A proline stands at the end of a short, glycine-rich loop in the protein component of ribonuclease P from Bacteroidota, with helices on either side. This surface is the target for a nanobody, the binder. All structures here are modelled, and every gain, loss or lack of change in binding is a computed estimate, not a measurement.

Target sequence: MERPLSAVPDQQFPKRERLTSKKKIEELFKKGSSVYLYPFRLQYLPGPPADDARPEVLFSVSKRYFKRAVDRNLIRRRLREAYRTSRAELLGGVPPAKLPACVAFVYTAKEPLAFDLLKKKLILVWQRMLLQEEPPKSSSK

Starting nanobody: EVQLVESGGGLVQAGGSLRLSCVASGITLRNSLNAWYRQPPGNERDWVATIDRRKTYYADSVKGRFTVSRDNAKNTLYLQMNSLEPEDTATYYCWDLKNLIWGQGTLVTVSS

A model of the two together, with the target as the first chain:
Amino acid sequence: MERPLSAVPDQQFPKRERLTSKKKIEELFKKGSSVYLYPFRLQYLPGPPADDARPEVLFSVSKRYFKRAVDRNLIRRRLREAYRTSRAELLGGVPPAKLPACVAFVYTAKEPLAFDLLKKKLILVWQRMLLQEEPPKSSSK
Amino acid sequence: EVQLVESGGGLVQAGGSLRLSCVASGITLRNSLNAWYRQPPGNERDWVATIDRRKTYYADSVKGRFTVSRDNAKNTLYLQMNSLEPEDTATYYCWDLKNLIWGQGTLVTVSS
Repeated sequence: MERPLSAVPDQQFPKRERLTSKKKIEELFKKGSSVYLYPFRLQYLPGPPADDARPEVLFSVSKRYFKRAVDRNLIRRRLREAYRTSRAELLGGVPPAKLPACVAFVYTAKEPLAFDLLKKKLILVWQRMLLQEEPPKSSSK
Repeated sequence: EVQLVESGGGLVQAGGSLRLSCVASGITLRNSLNAWYRQPPGNERDWVATIDRRKTYYADSVKGRFTVSRDNAKNTLYLQMNSLEPEDTATYYCWDLKNLIWGQGTLVTVSS
């Protein structure tokens, strides 16, 4: 007898989904594509994700607007929870070929926002990212 | 009311063809990403095909046999299924990214 995995792994944000590589983060912010919907800017690199798994994700909160580490950590935890609890909706009907390899959710508000609003906006900006057409190539100016 | 309604399922012999339809009400499919999924009896829901504007994507198991298309004027998503095999037996669901909704499903049974 093995206890079934009925102590279902909570819907934590597993290591596999955490974007931690300094090289990837630099590439993401230097070369990645961007989409904006207040309070988020998503910075992303094209996919598919490396293992046919979920995208690697990072949540960024500015020291400029939130001086105390405890405040930034609270906001990051709420953003992670908003993503984690929406993950089935965000990924459920999307083939791996359409998913980004990695994404940074950059929090651009100067104040904490209510969780329900964060979750709603997170879903909307994610959808905007997935539906964004590639812009026409233009000169680098 | 907002919904997706699949139709066109049924019983077909191996080697046969079916065309599934998914009609959207209360929402517009234009400029969204739409997909077909299927759930074989006793199994998890599997991705089948996706259409995003003019680009189409297919699971390896259905490439060359299935074609997804969308008629924006009729607000309808289609799945043309050819050369059906018993392994294609499943309930087929359509999905819309923009509104995050699923249809109710239509059963396809492929007999040998």

Residues are numbered sequentially along each chain, not by an antibody scheme. Each step mutates the best design so far and is compared with it.

The first step puts glycine in place of Leu97, in the binder's CDR3, and predicted binding is greatly reduced. Leucine lies against the target's Gln127, Leu130 and Leu131, and its backbone hydrogen-bonds to Gln127. The variant has no reliable bound structure, probably because glycine leaves that largely nonpolar patch uncovered and loosens the loop. Leucine stays.

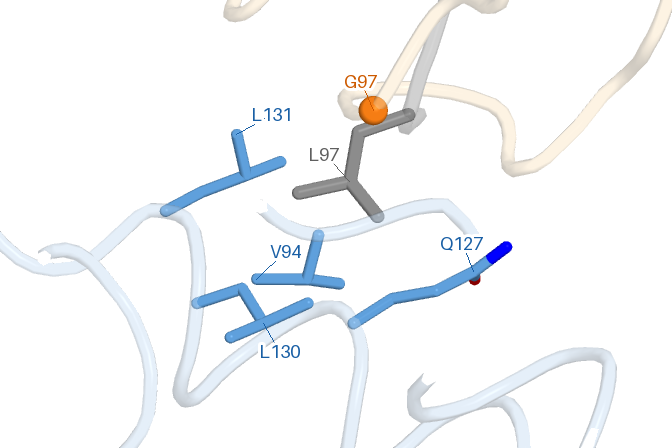
Glycine in place of Leu97 near the target's Val94, Gln127, Leu130 and Leu131, with the old side chain gray, the new orange and target residues blue. Dashes in these pictures mark polar contacts in a single prediction; only those that persist from model to model count as bonds in the text.

Asparagine in place of Asp52, in CDR2, is predicted to diminish binding. Aspartate forms a salt bridge with the target's Lys98, whereas the asparagine variant cannot be placed with confidence. The two side chains are nearly the same shape, so the missing charge is the likely cause. Aspartate is retained.

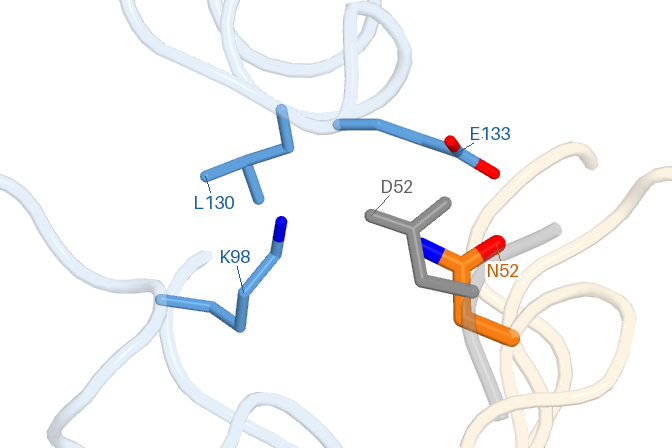
Asparagine in place of Asp52, with the target's Lys98, Leu130 and Glu133.

Tryptophan in place of Tyr57, also in CDR2, is predicted to boost binding greatly. Tyrosine rests on the target's Ala97 and Lys98; tryptophan keeps Lys98 and exchanges Ala97 for Pro95, whose ring plausibly suits the broad indole face. Elsewhere, the binder's Trp95 trades contact with the target's Gly93 for a hydrogen bond to the Gly92 backbone, while the binder's Trp47 leaves Pro95 and its Leu97 leaves Leu130. The mutation is carried forward.

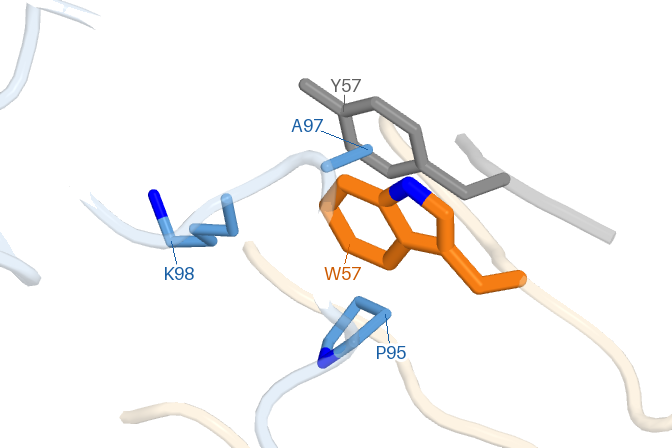
Tryptophan in place of Tyr57, with the target's Pro95, Ala97 and Lys98.

With threonine in place of Asn34, in CDR1, predicted affinity is lower. Neither side chain touches the target consistently. The binder's Trp47 and Lys98 even gain contacts, with the target's Pro95 and Leu131 respectively, so the contacts do not explain the loss. Asparagine remains.

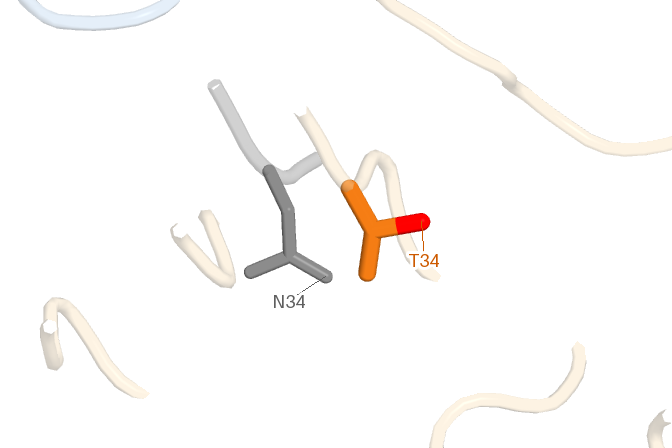
Threonine in place of Asn34, with no target residue close enough to be drawn.

Glycine in place of Thr50, in CDR2, is predicted to weaken binding severely. In the best design so far, threonine hydrogen-bonds to the backbone of the target's Gly93 and sits against Pro95. The variant yields no trustworthy complex. A small side chain that is part polar and part nonpolar seems well matched to this loop, and threonine is kept.

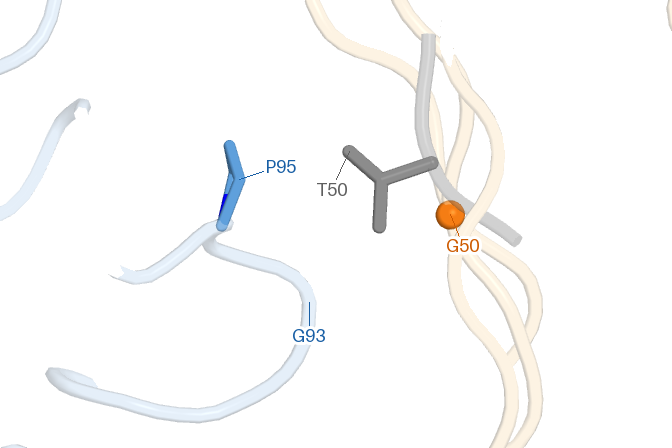
Glycine in place of Thr50, with the target's Gly93 and Pro95.

The next step combines serine in place of Thr28 with phenylalanine in place of Leu97, and predicted binding is improved. Position 28, in CDR1, has no lasting target contact before or after. Leu97 by now holds only its backbone hydrogen bond to the target's Gln127. Phenylalanine preserves that bond and nestles among Leu90, Val94, Gln127, Leu130 and Leu131, while the binder's Lys98 gains contact with Leu131. Filling this hydrophobic patch is a plausible explanation, although the step does not separate the two mutations. Both are adopted.

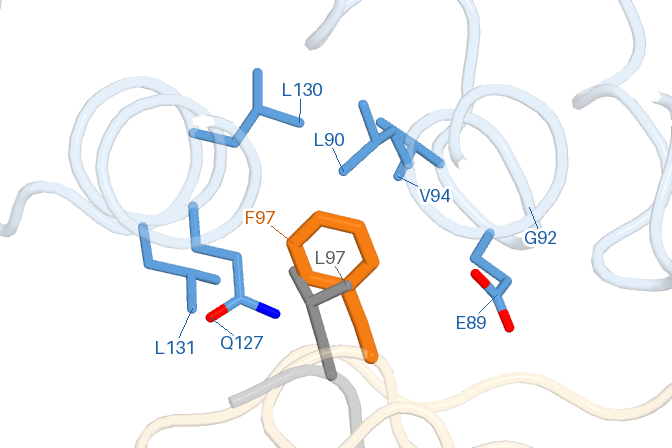
Phenylalanine in place of Leu97, with the target's Leu90, Val94, Gln127, Leu130 and Leu131.

Predicted affinity is much lower with glutamine in place of Phe97. The backbone bond to the target's Gln127 survives and a hydrogen bond to the Glu89 backbone appears, but the ring's packing is gone. The binder's Thr50 also loses its contact with Pro95, and its Arg53 and Lys98 lose theirs with Leu131. An added polar bond apparently cannot replace buried nonpolar surface here, and phenylalanine stays.

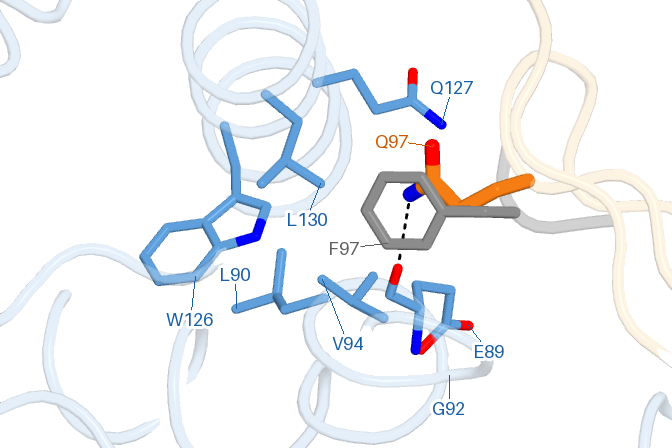
Glutamine in place of Phe97, with the target's Glu89, Leu90, Val94, Gln127 and Leu130.

Alanine in place of Asp52, together with isoleucine in place of Leu100 in CDR3, is predicted to diminish binding sharply. Previously, aspartate pairs with the target's Lys98 and leucine leans on Glu89; afterwards, no dependable binding arrangement emerges. Losing the charge fits the asparagine result, but isoleucine's different branching may also contribute. Neither mutation is kept.

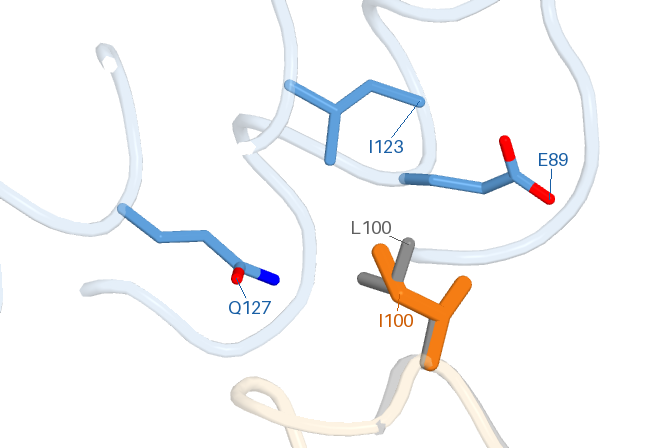
Isoleucine in place of Leu100, with the variant laid onto the earlier design's pose near the target's Glu89, Ile123 and Gln127.

With threonine in place of the binder's Lys98 and serine in place of Leu100, predicted binding is strongly reduced. Threonine maintains the backbone hydrogen bond to the target's Gln127 but loses lysine's contact with Leu131. Serine only grazes Glu89 and Gln127, where leucine lay against Glu89. Both mutations remove hydrocarbon surface, so either could be responsible, and both are set aside.

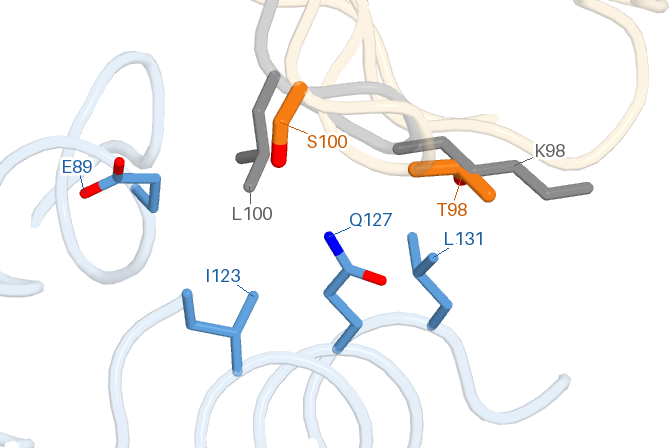
Threonine and serine in place of the binder's Lys98 and Leu100, with the target's Glu89, Ile123, Gln127 and Leu131.

Tyrosine in place of Asp52, paired with methionine in place of Phe97, is predicted to weaken binding greatly. The variant's position on the target is too uncertain to assign contacts. Tyrosine cannot form the salt bridge to the target's Lys98, and flexible methionine may fill the patch around Leu90 and Leu130 less well than a ring. Their shares of the loss are unknown, and the best design so far stands.

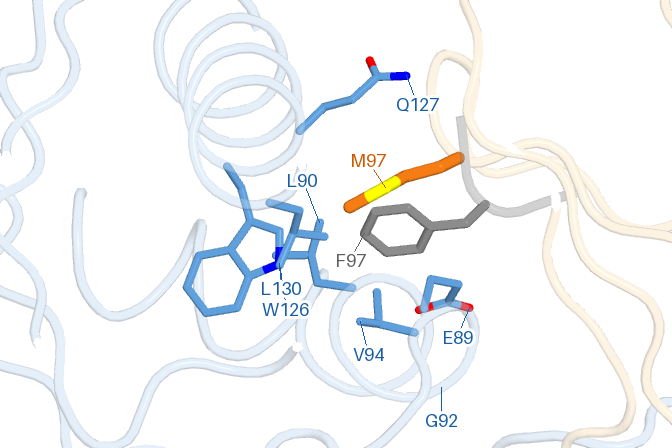
Methionine in place of Phe97, with the target's Leu90, Val94, Gln127 and Leu130.

Tyrosine in place of Ala59, in CDR2, and glutamate in place of Leu100 together give a far lower predicted affinity. Alanine just brushes the target's Arg3 and leucine contacts Glu89, but the variant finds no convincing bound position. Tyrosine may crowd the target's N-terminal segment, or glutamate may be repelled by Glu89. Both are discarded.

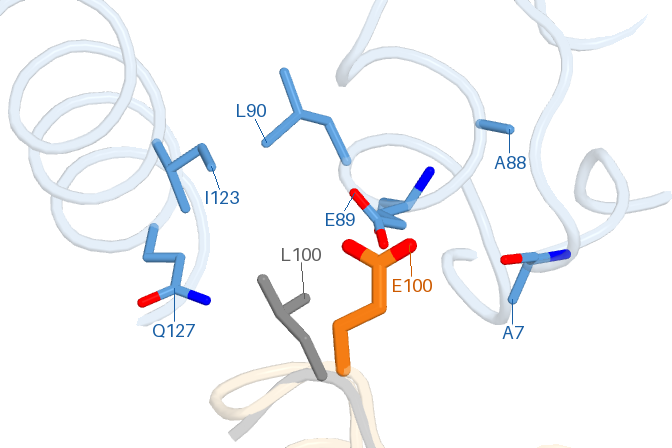
Glutamate in place of Leu100, with the variant laid onto the earlier design's pose near the target's Glu89, Ile123 and Gln127.

Tryptophan in place of Leu100 is predicted to diminish binding substantially. Leucine's contact with the target's Glu89 gives way to a complex that cannot be modelled reliably. Since this mutation comes alone, it suggests that being hydrophobic is not enough here and that size and shape matter too. Leucine is retained.

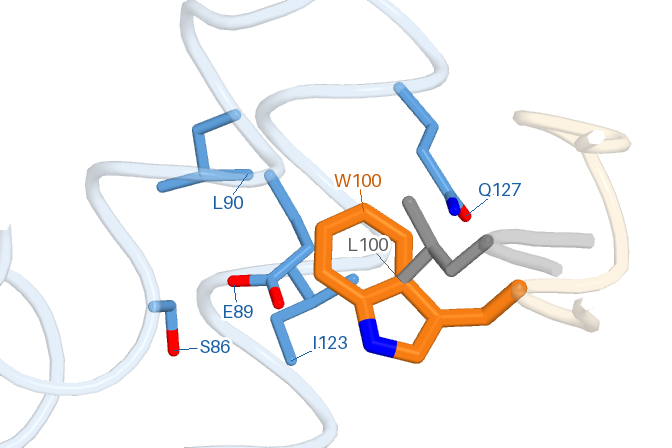
Tryptophan in place of Leu100, with the target's Ser86, Glu89, Ile123 and Gln127.

With glutamine in place of Thr50, predicted binding is greatly reduced, and the way the variant binds is unresolved. Glutamine can donate hydrogen bonds, but is probably too long to reproduce threonine's fit against the target's Gly93 and Pro95. Taken with the glycine result, this points to a narrow size preference. Threonine remains.

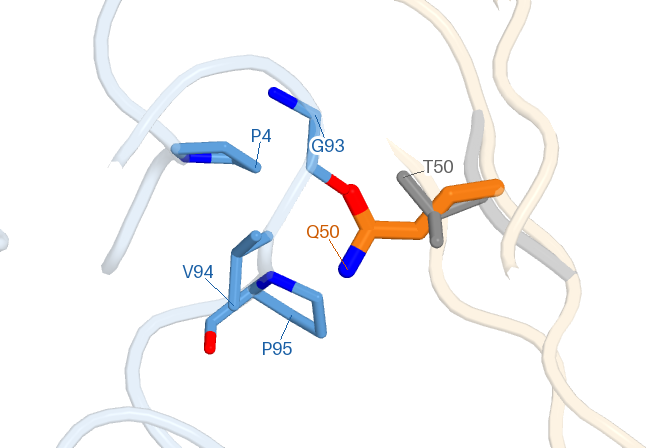
Glutamine in place of Thr50, with the variant laid onto the earlier design's pose near the target's Pro4, Gly93, Val94 and Pro95.

Tyrosine in place of Trp57 and leucine in place of Phe97 restore two starting residues, and predicted affinity is much lower. Tyrosine touches the target's Pro95, Ala97 and Lys98, so simply reaching the proline does not appear sufficient. Leucine keeps the backbone bond to Gln127 and lies against Leu130 and Leu131, but misses Leu90 and Val94. The binder's Leu33 also loses contact with the target's Gly93. The result agrees with the earlier gains without apportioning them, and both larger residues stay.

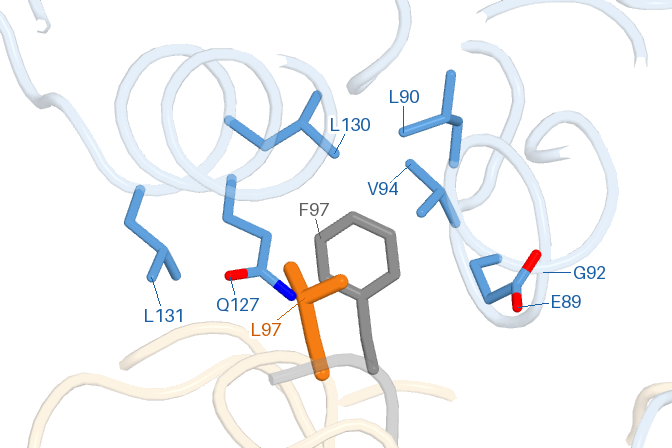
Leucine in place of Phe97, with the target's Leu90, Val94, Gln127, Leu130 and Leu131.

Arginine in place of Lys55, in CDR2, is predicted to strengthen binding. Lysine has no persistent target contact, and arginine sits near the target's Lys98, a pairing of like charges that does not explain a gain. The benefit may be indirect: the binder's Arg53 gives up its hydrogen bond to the Leu131 backbone and instead lies against the target's Glu133, forming a salt bridge. Trp57 meanwhile loses contact with the target's Lys98. The mutation is carried forward.

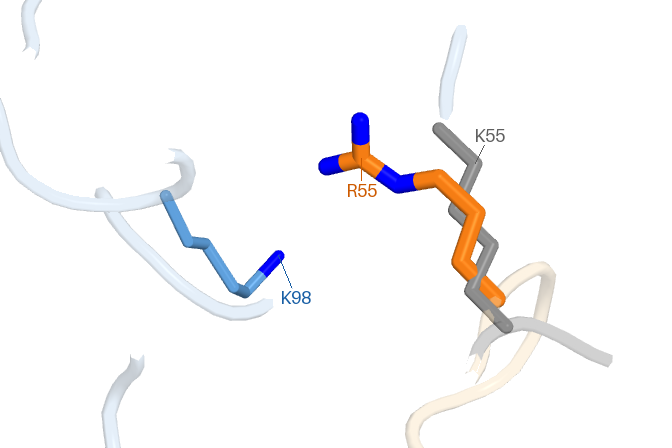
Arginine in place of Lys55, with the target's Lys98.

Glutamine in place of Trp95, in CDR3, is predicted to weaken binding markedly. Tryptophan covers the target's Ala7 and Gly92 and hydrogen-bonds to the Gly92 backbone, whereas glutamine scarcely reaches Gly92 and Gly93. The binder's Leu33 also parts from Gly93, and its Phe97 from Leu90. The indole seems both to grip the loop and to support neighboring contacts, and it is kept.

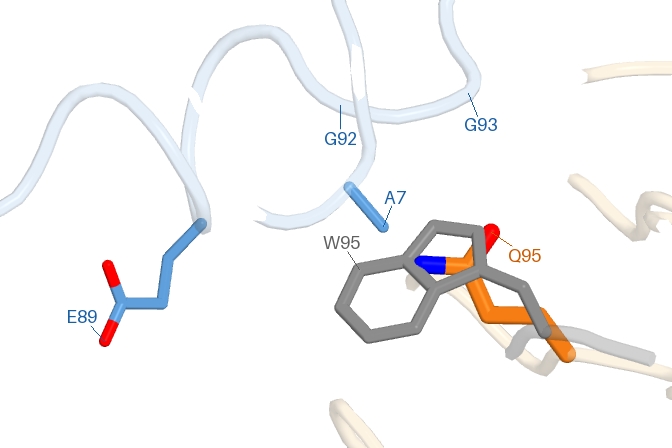
Glutamine in place of Trp95, with the target's Ala7, Glu89, Gly92 and Gly93.

The best design overall carries Ser28, Arg55, Trp57 and Phe97. Its predicted binding is much improved over the start, although confidence in the modelled interface is only moderate.

Final nanobody: EVQLVESGGGLVQAGGSLRLSCVASGISLRNSLNAWYRQPPGNERDWVATIDRRRTWYADSVKGRFTVSRDNAKNTLYLQMNSLEPEDTATYYCWDFKNLIWGQGTLVTVSS

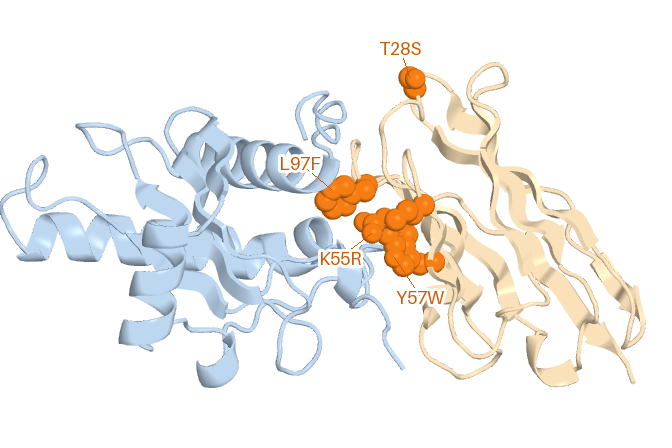
The whole final complex, with the target pale blue, the binder pale orange and side chains that differ from the start as orange spheres.

Against this target, the predictions favor large aromatic side chains at the binder's positions 57, 95 and 97: tryptophan on the target's Pro95, tryptophan over Ala7 and Gly92, and phenylalanine among Leu90, Val94, Leu130 and Leu131. They favor a compact threonine at 50 for the Gly93 backbone, aspartate at 52 opposite the target's Lys98, and leucine at 100 beside Glu89. Arginine at 55 and asparagine at 34 are preferred for less clear reasons. The modelled interface also includes salt bridges from the binder's Asp46 and Arg53 to the target's Arg3 and Glu133, and CDR3 backbone bonds to Gln127, none of them tested directly. The predictions argue against glycine or glutamine at 50 and 97, glutamine at 95, removing the charge at 52, and a side chain as bulky as tryptophan at 100.